Client: My target is a 4Fe-4S binding protein from Clostridia, possibly one domain of it: MAFLIDSDKCIGCGACAFVCLFDVPVPTDENKLKYIIDIKNCLGCGQCEDVCPNNAIFPAPGHKRIAKVFIDQDKCIGCSICARVCVTKAPQGKVREPFTIDQSKCIQCGLCAAKCKHEAIIVEYLD

My starting design is an 83-residue minibinder: SPIEEVIEEAKKIAKKYGDREIIPGLAIIIAAVENGLMDPKEGLKILKELAKGKNREKIKRRLAKYVKKALPKEIMKELLKLL

Computed backbone of the complex, before any changes:
Amino acid sequence: MAFLIDSDKCIGCGACAFVCLFDVPVPTDENKLKYIIDIKNCLGCGQCEDVCPNNAIFPAPGHKRIAKVFIDQDKCIGCSICARVCVTKAPQGKVREPFTIDQSKCIQCGLCAAKCKHEAIIVEYLD
Amino acid sequence: SPIEEVIEEAKKIAKKYGDREIIPGLAIIIAAVENGLMDPKEGLKILKELAKGKNREKIKRRLAKYVKKALPKEIMKELLKLL
């Protein structure tokens, strides 16, 4: 569930930090010469790979990009946090009823899963 | 054309400010407009907001939805050459 940055290819442009909804990529020093991803905080959405101009970003060995995000109807209590944090407004529903994710709007970023306190959101990864 | 206006404005902003931190936003807007994902008028509006420096976090979140479909890598390379 994580991406890494090849330091030899990284040019320090900061594009990965710009697109990351979790603010995970950080410069390695004050001069911003290189960026690094802490894999423990990365959910594997791949936005950073899609924007990197020098192809420095890749999935860590054995890790894959998020393929699908959906809500377990039995676990969801309808708190609506997922709808409030989503950048595309993909979660739909009424408060106190289970929400669903509109797959046509979802960009598979995982932000809703990270914010869900009831662990109702399931993340599936590519094979 | 309206698309060329967006591209020219984005290049002007990149050269004027020389700020690496806004380059990804400029690239995403160009890519989204070129791919028909964003209206050129909307693109021009966002470019100008980004250049003013306010609402950058709101703009970053607004632009996040375009990255996967627009794939702005090559435009990133082009804009970085202007610095």

Where does it sit?

Consultant: Binder helices 2 and 4 flank the target's Phe18, with helix 4 continuing past Leu21, Val87 and Gln108. Helix 5 lies along the target's Cys13, Val51 and Pro53. Every structure and binding outcome here is computed, not measured. Each variant is compared with the parent, the best design so far.

Client: Binder Gly25 grazes target Phe18, and binder Lys68 hydrogen-bonds to target Gln108. G25S with K68I: keep or toss?

Consultant: Toss; predicted binding worsens sharply. Ile68 rests against target Thr88 and Ile107, but the binder shifts and loses contacts with target Gln47, Asp50 and Val51. Either replacement could be responsible.

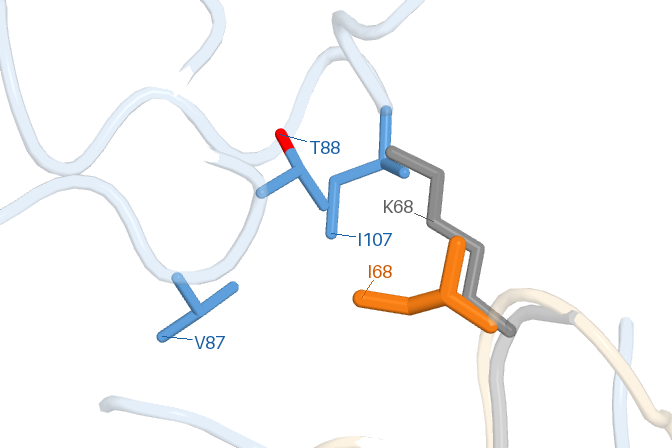
K68I near target Val87, Thr88 and Ile107, with the old binder overlaid on the new pose (old side chain gray, new orange, target blue). Here and below, any dashes link polar atoms that lie close in one sampled model; a bond that most other predictions lack is treated as absent in the text.

Client: Binder Arg20 hydrogen-bonds to the target's Gly12 backbone, while Ile28 and Leu71 touch the target's Phe18 and Asp50, respectively. If you tried R20M, I28A and L71F, what would you anticipate?

Consultant: A steep predicted decline, with no reliable placement of the binder. Methionine cannot donate arginine's hydrogen bond and alanine offers less surface, but these explanations remain guesses.

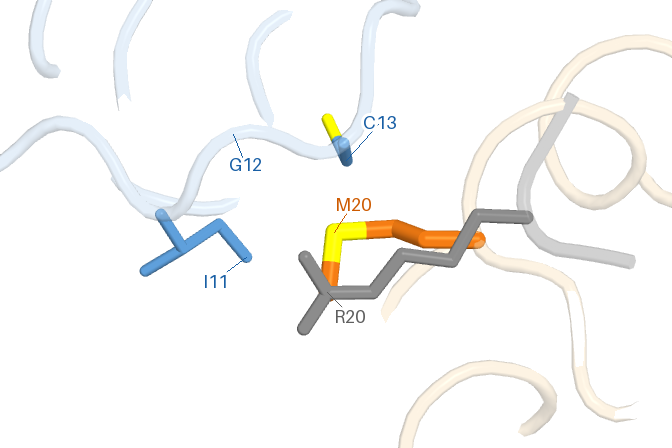
R20M beside target Ile11, Gly12 and Cys13.

Client: In helix 4, Leu63 touches target Phe18 and Ala64 touches target Leu21. Do L63I and A64I leave binding intact?

Consultant: No, they severely impair predicted binding, and the pose becomes uncertain. Isoleucine branches close to the backbone, so it may crowd this stretch of helix.

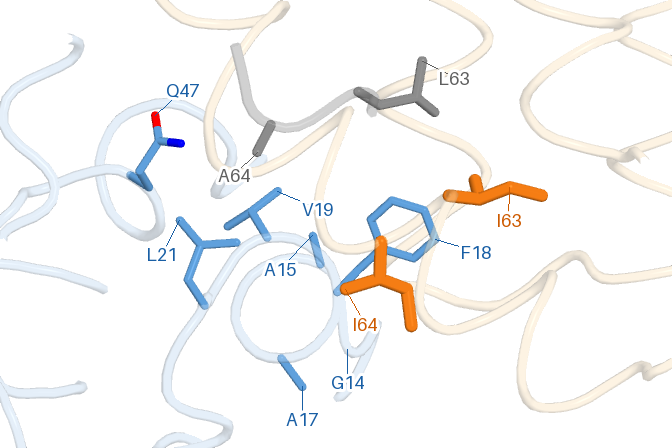
L63I and A64I, overlaid on the parent's pose, near target Phe18 and Leu21.

Client: Binder Arg61 meets target Val87, Val67 meets target Val19 and Gln47, and Met76 covers target Cys13, Ala15 and Pro53. R61K, V67I and M76Y: keep or toss?

Consultant: Toss; modelled binding worsens. Tyr76 adds a hydrogen bond to the target's Cys13 backbone, but Ile67 loses Gln47, and the binder's Leu71 and Pro72 lose their contacts. The larger side chains may disturb the fit.

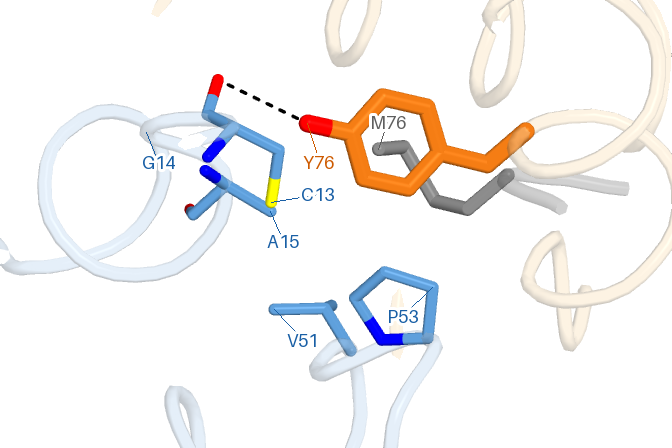
M76Y beside target Cys13, Ala15 and Pro53.

Client: Binder Lys68 bonds to target Gln108, Leu71 touches target Asp50, and Lys73 contacts target Asp50, Cys52 and Asn55. What would you anticipate from K68F, L71E and K73Y?

Consultant: A large predicted decline, without a trustworthy pose. Removing two positive charges and adding a negative one near the target's Asp50 plausibly makes a poor electrostatic match.

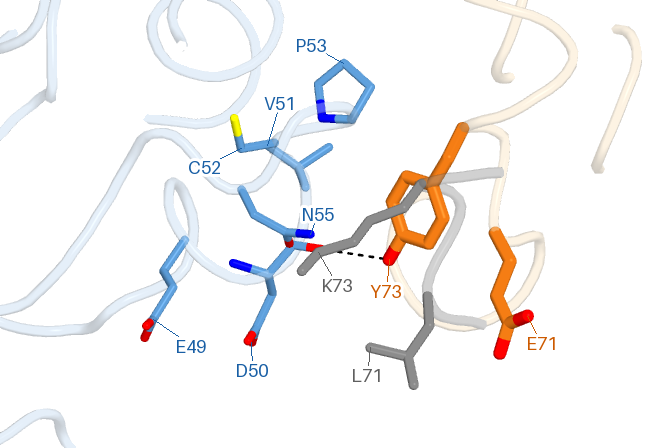
K73Y and L71E near target Asp50, Cys52 and Asn55.

Client: Binder Glu21 forms a salt bridge with target Lys32, Pro24 sits against target Ala15 and Phe18, and Leu71 touches target Asp50. Do E21Q, P24N and L71M leave binding intact?

Consultant: No, they impair predicted binding. Asn24 hydrogen-bonds to the target backbone at Cys13 and Gly14, but neutral Gln21 gives up the salt bridge and Met71 finds no lasting partner. The gains apparently fail to cover the losses.

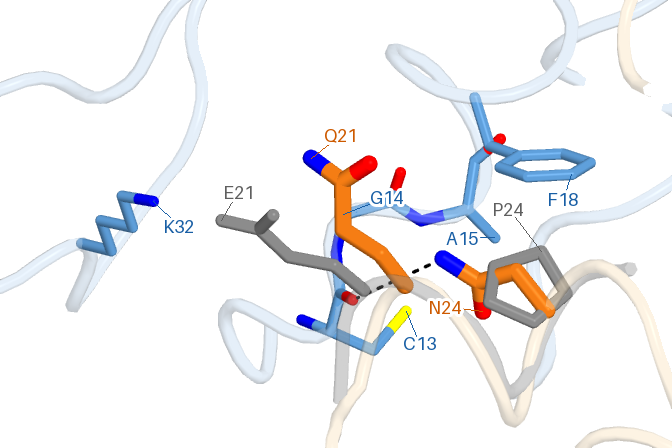
P24N and E21Q near target Cys13, Phe18 and Lys32.

Client: Binder Lys68 bonds to target Gln108, and Lys77 leans on target Pro53. K68R with K77R: keep or toss?

Consultant: Either; predicted binding is about the same, so the parent stays. Arg77 adds a hydrogen bond to Pro53's backbone. Arg68 retains Gln108 but approaches the target's positive Arg65, which may offset that gain.

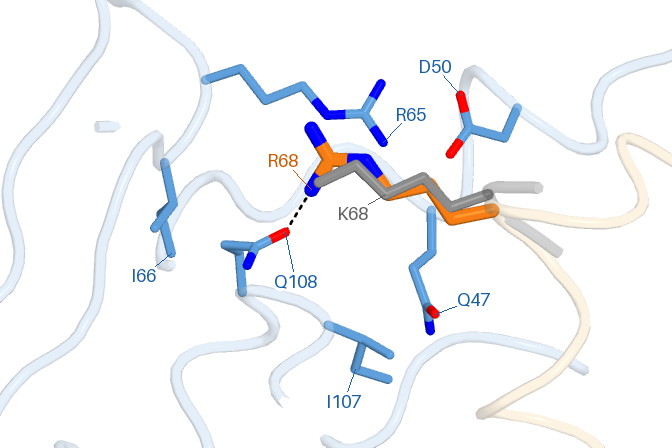
K68R near target Arg65 and Gln108.

Client: Binder Gly18, in a loop, has no steady partner, and Lys60 in helix 4 lies against target Phe18. What would you anticipate from G18K and K60R?

Consultant: A predicted improvement, and both carry forward into a new parent. Arg60 still lies against Phe18, but also hydrogen-bonds to the target backbone at Ala17, Phe18 and Cys20 and forms a salt bridge with target Asp23. Its guanidinium group can reach several oxygens at once. Lys18 stays clear of the target, so Arg60 is the likelier contributor, though it isn't tested alone.

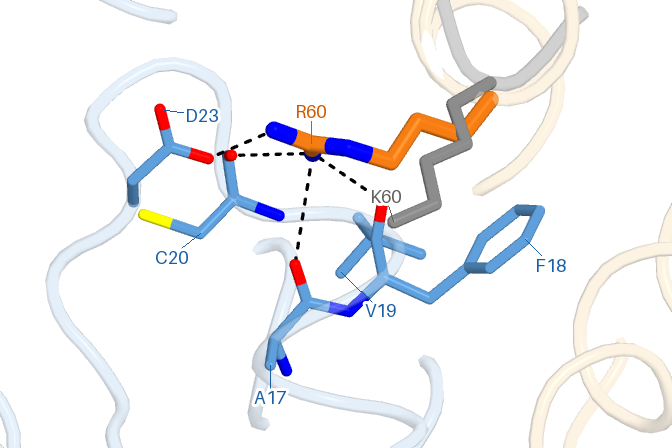
K60R beside target Ala17, Phe18, Cys20 and Asp23.

Client: Besides Arg60's network, the parent has Leu71 now without a steady partner, and Met76 on target Ala15 and Pro53. Do R60K, L71N and M76Y leave binding intact?

Consultant: No, computed binding suffers. Lys60 keeps only the Phe18 contact, Asn71 grazes target Asp50, and Tyr76 adds target Cys13. Losing the network is the most evident cost.

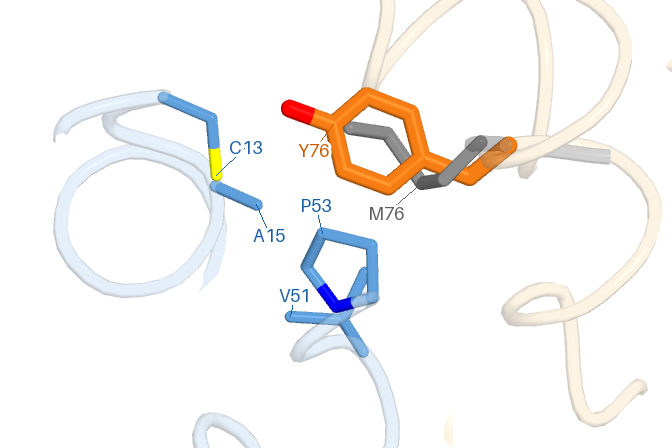
M76Y near target Cys13, Ala15 and Pro53.

Client: The binder's Glu49, in helix 3, has no regular target contact, and its Arg61 just brushes target Leu21 and Val87. E49D with R61I: keep or toss?

Consultant: Toss; predicted binding worsens. Ile61 settles against Val87, but binder Ala64 loses target Leu21 and its backbone hydrogen bond to target Gln47. Asp49 touches no target residue steadily, though aspartate's weaker preference for helices could matter.

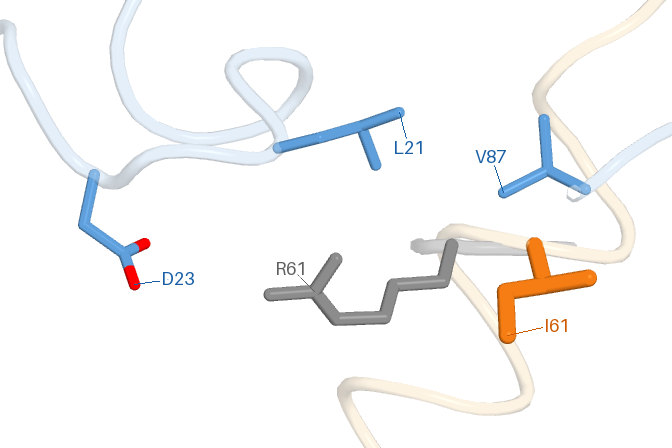
R61I near target Leu21, Asp23 and Val87.

Client: Binder Arg20 bonds to the target's Gly12 backbone and touches its Cys13, while Arg61 brushes its Leu21 and Val87. What would you anticipate from R20E and R61Q?

Consultant: A predicted decline. Gln61 contacts Val87, but Glu20 only skims the target loop, and binder Arg60 loses its bond to Ala17. A carboxylate cannot donate a hydrogen bond to a backbone oxygen, which may explain part of this.

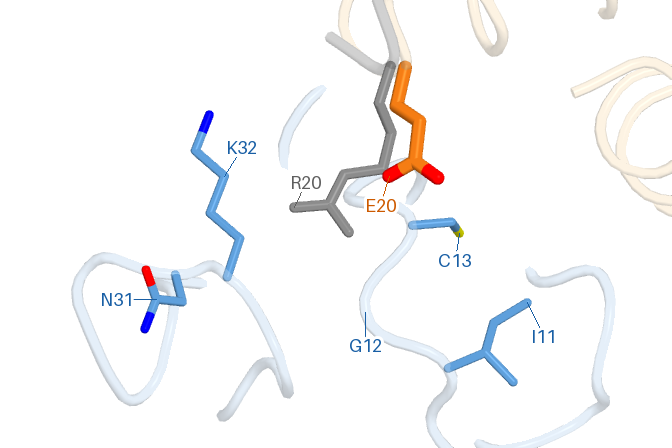
R20E beside target Gly12, Cys13 and Lys32.

Client: Binder Arg60 holds its network, and Lys65 touches target Val87 and Thr88. Do R60F and K65F leave binding intact?

Consultant: No, predicted binding is badly impaired. Phe60 keeps only target Phe18, and Phe65 only Thr88. Ring contact seems a poor substitute for hydrogen bonds and a salt bridge.

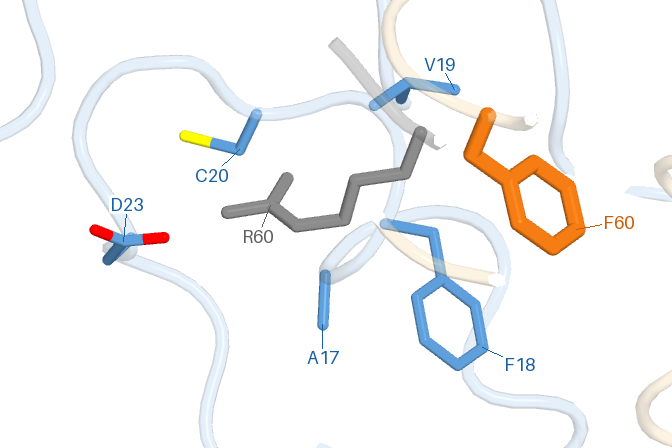
R60F near target Phe18, Cys20 and Asp23.

Client: Binder Arg20 bonds to target Gly12, Arg60 to the backbone around target Phe18 and to Asp23, and Val67 touches target Val19 and Gln47. R20I, R60W and V67Q: keep or toss?

Consultant: Toss; modelled binding is far worse. Trp60 spreads over target Phe18, Val19 and Leu21, and Gln67 hydrogen-bonds to Gln47. However, both arginines' polar bonds vanish, and the added hydrophobic contact apparently cannot compensate.

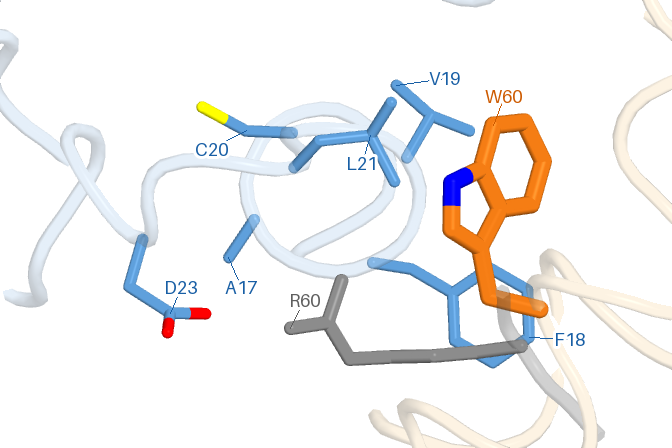
R60W beside target Phe18, Val19, Leu21 and Asp23.

Client: Binder Pro24 touches target Ala15 and Phe18, Arg61 brushes target Leu21 and Val87, and Ala64 contacts target Leu21 and Gln47. What would you anticipate from P24I, R61F and A64E?

Consultant: A predicted decline. Ile24 keeps the same partners, Phe61 meets Val87, and Glu64 touches target Val19 and Leu21 while hydrogen-bonding to Gln47. Binder Lys77 loses target Pro53, but the contacts offer no clear explanation.

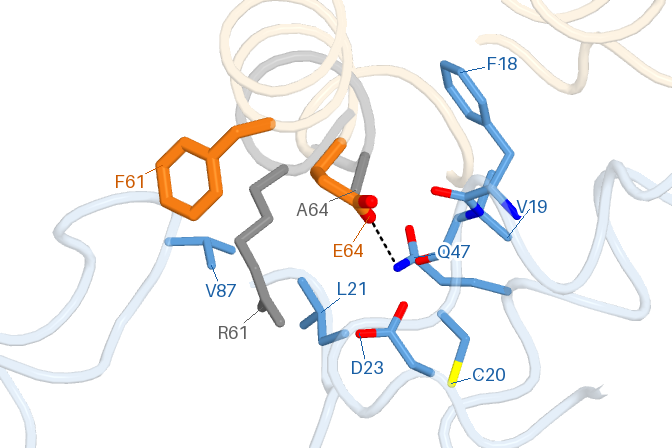
A64E and R61F near target Val19, Leu21, Gln47 and Val87.

Client: Binder Pro24 and Arg61 have those same starting contacts, and Lys68 bonds to target Gln108. Do P24A, R61I and K68R leave binding intact?

Consultant: Yes, they improve predicted binding, and all three enter the new parent. Ala24 keeps target Ala15 and Phe18. Ile61 nestles against target Leu21, Val87 and Thr88, a largely nonpolar patch. Arg68 bonds to the target's Ile66 backbone and rests on Gln108, despite target Arg65 nearby. Neither R61I nor K68R brought a gain in earlier company, so P24A or the combination may matter.

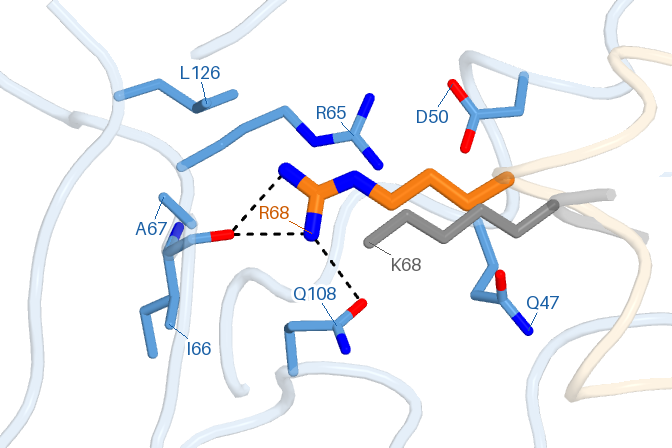
K68R near target Arg65, Ile66 and Gln108.

Client: Binder Arg60 still has its network, and Lys77 leans on target Pro53. R60Q with K77L: keep or toss?

Consultant: Toss; predicted binding drops sharply. Leu77 keeps Pro53, but Gln60 bonds only to the target's Phe18 backbone, and binder Ala64 and Arg68 lose hydrogen bonds too. Shorter and neutral, glutamine probably anchors helix 4 less well.

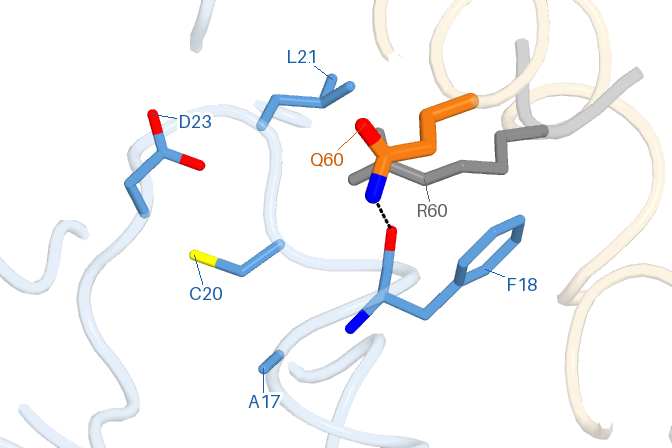
R60Q near target Ala17, Phe18, Cys20 and Asp23.

Client: Binder Leu63 touches target Phe18, and Leu80 covers target Cys13 and Pro53. What would you anticipate from L63F and L80A?

Consultant: A predicted decline. Phe63 retains Phe18, but Ala80 scarcely reaches target Ile11 and Pro53, and binder Glu21 loses its salt bridge. Alanine may be too short to cover this patch.

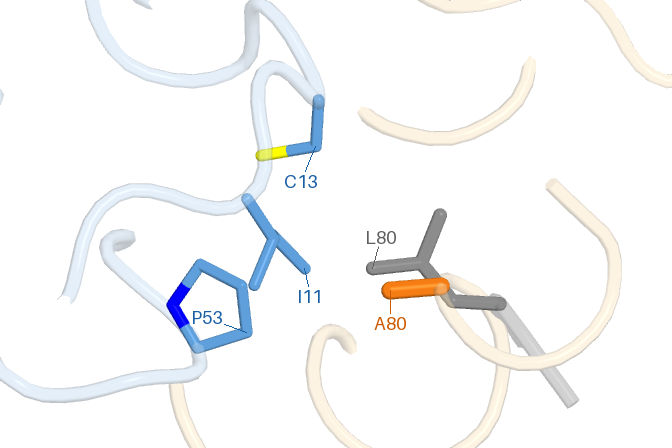
L80A beside target Ile11, Cys13 and Pro53.

Client: Binder Ala24 meets target Ala15 and Phe18, Leu63 also meets Phe18, and Val67 touches target Gln47. Do A24E, L63I and V67R leave binding intact?

Consultant: No, predicted binding is greatly impaired, and no dependable pose emerges. Burying charges near these mostly nonpolar surfaces may be costly, though L63I also appeared in an earlier variant with an uncertain pose.

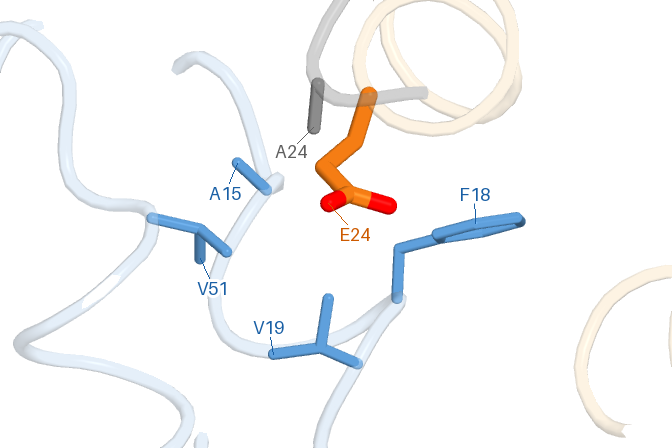
A24E near target Ala15, Phe18 and Val19.

Client: Binder Arg60 has its network, Arg68 contacts target Ile66 and Gln108, and Met76 covers target Ala15, Val51 and Pro53. R60K, R68K and M76F: keep or toss?

Consultant: Toss; computed binding is much worse. Lys60 keeps the Asp23 salt bridge but only one backbone partner, Ala17. Lys68 bonds to target Ile107 and Gln108, and Phe76 trades Val51 for target Cys13. Positive charge at 60 seems insufficient, though the other replacements may share the blame.

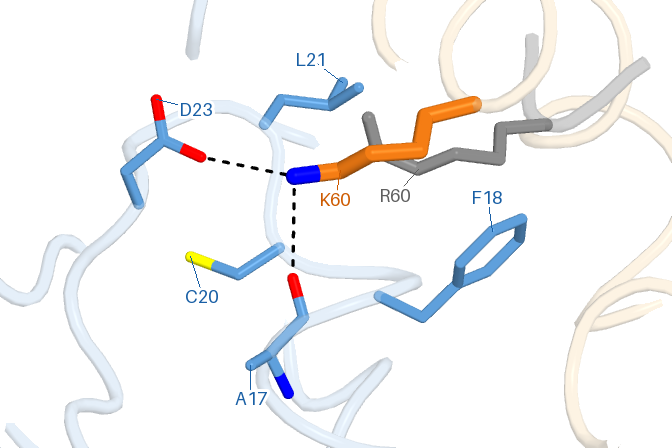
R60K beside target Ala17, Phe18, Cys20 and Asp23.

Client: Which design is best overall?

Consultant: The current parent, carrying G18K, P24A, K60R, R61I and K68R. It has a confidently modelled interface and is predicted to bind far better than the start: SPIEEVIEEAKKIAKKYKDREIIAGLAIIIAAVENGLMDPKEGLKILKELAKGKNREKIRIRLAKYVRKALPKEIMKELLKLL

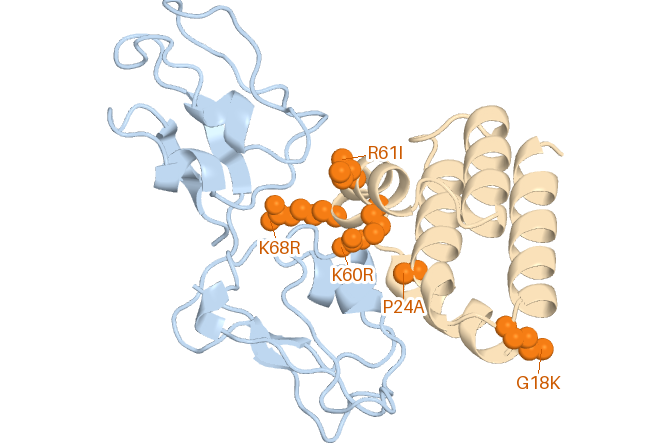
The final complex, with the target pale blue, the binder pale orange and the changed side chains as orange spheres.

Client: What does this target want from a binder?

Consultant: The predictions most consistently favor arginine at binder position 60, bonding to the backbone around target Phe18 and pairing with Asp23. Every variant replacing it fares worse, although each carries other replacements.

Around the target's Phe18 and Leu21, they favor the binder's nonpolar Ala24, Ile28, Leu63 and Ala64, with Val67 beside target Gln47. Isoleucine at 61 and arginine at 68 suit the winning combination. Binder Met76 and Leu80 cover the patch around target Pro53, while binder Arg20, Glu21 and Lys73 supply polar links to the target's Ile11 backbone, Lys32 and Asn55.

With the same caution about grouped replacements, the predictions argue against larger side chains at 64 and 67, aromatic rings at 60 and 76, shrinking Leu80, and trading the polar links for hydrophobic bulk.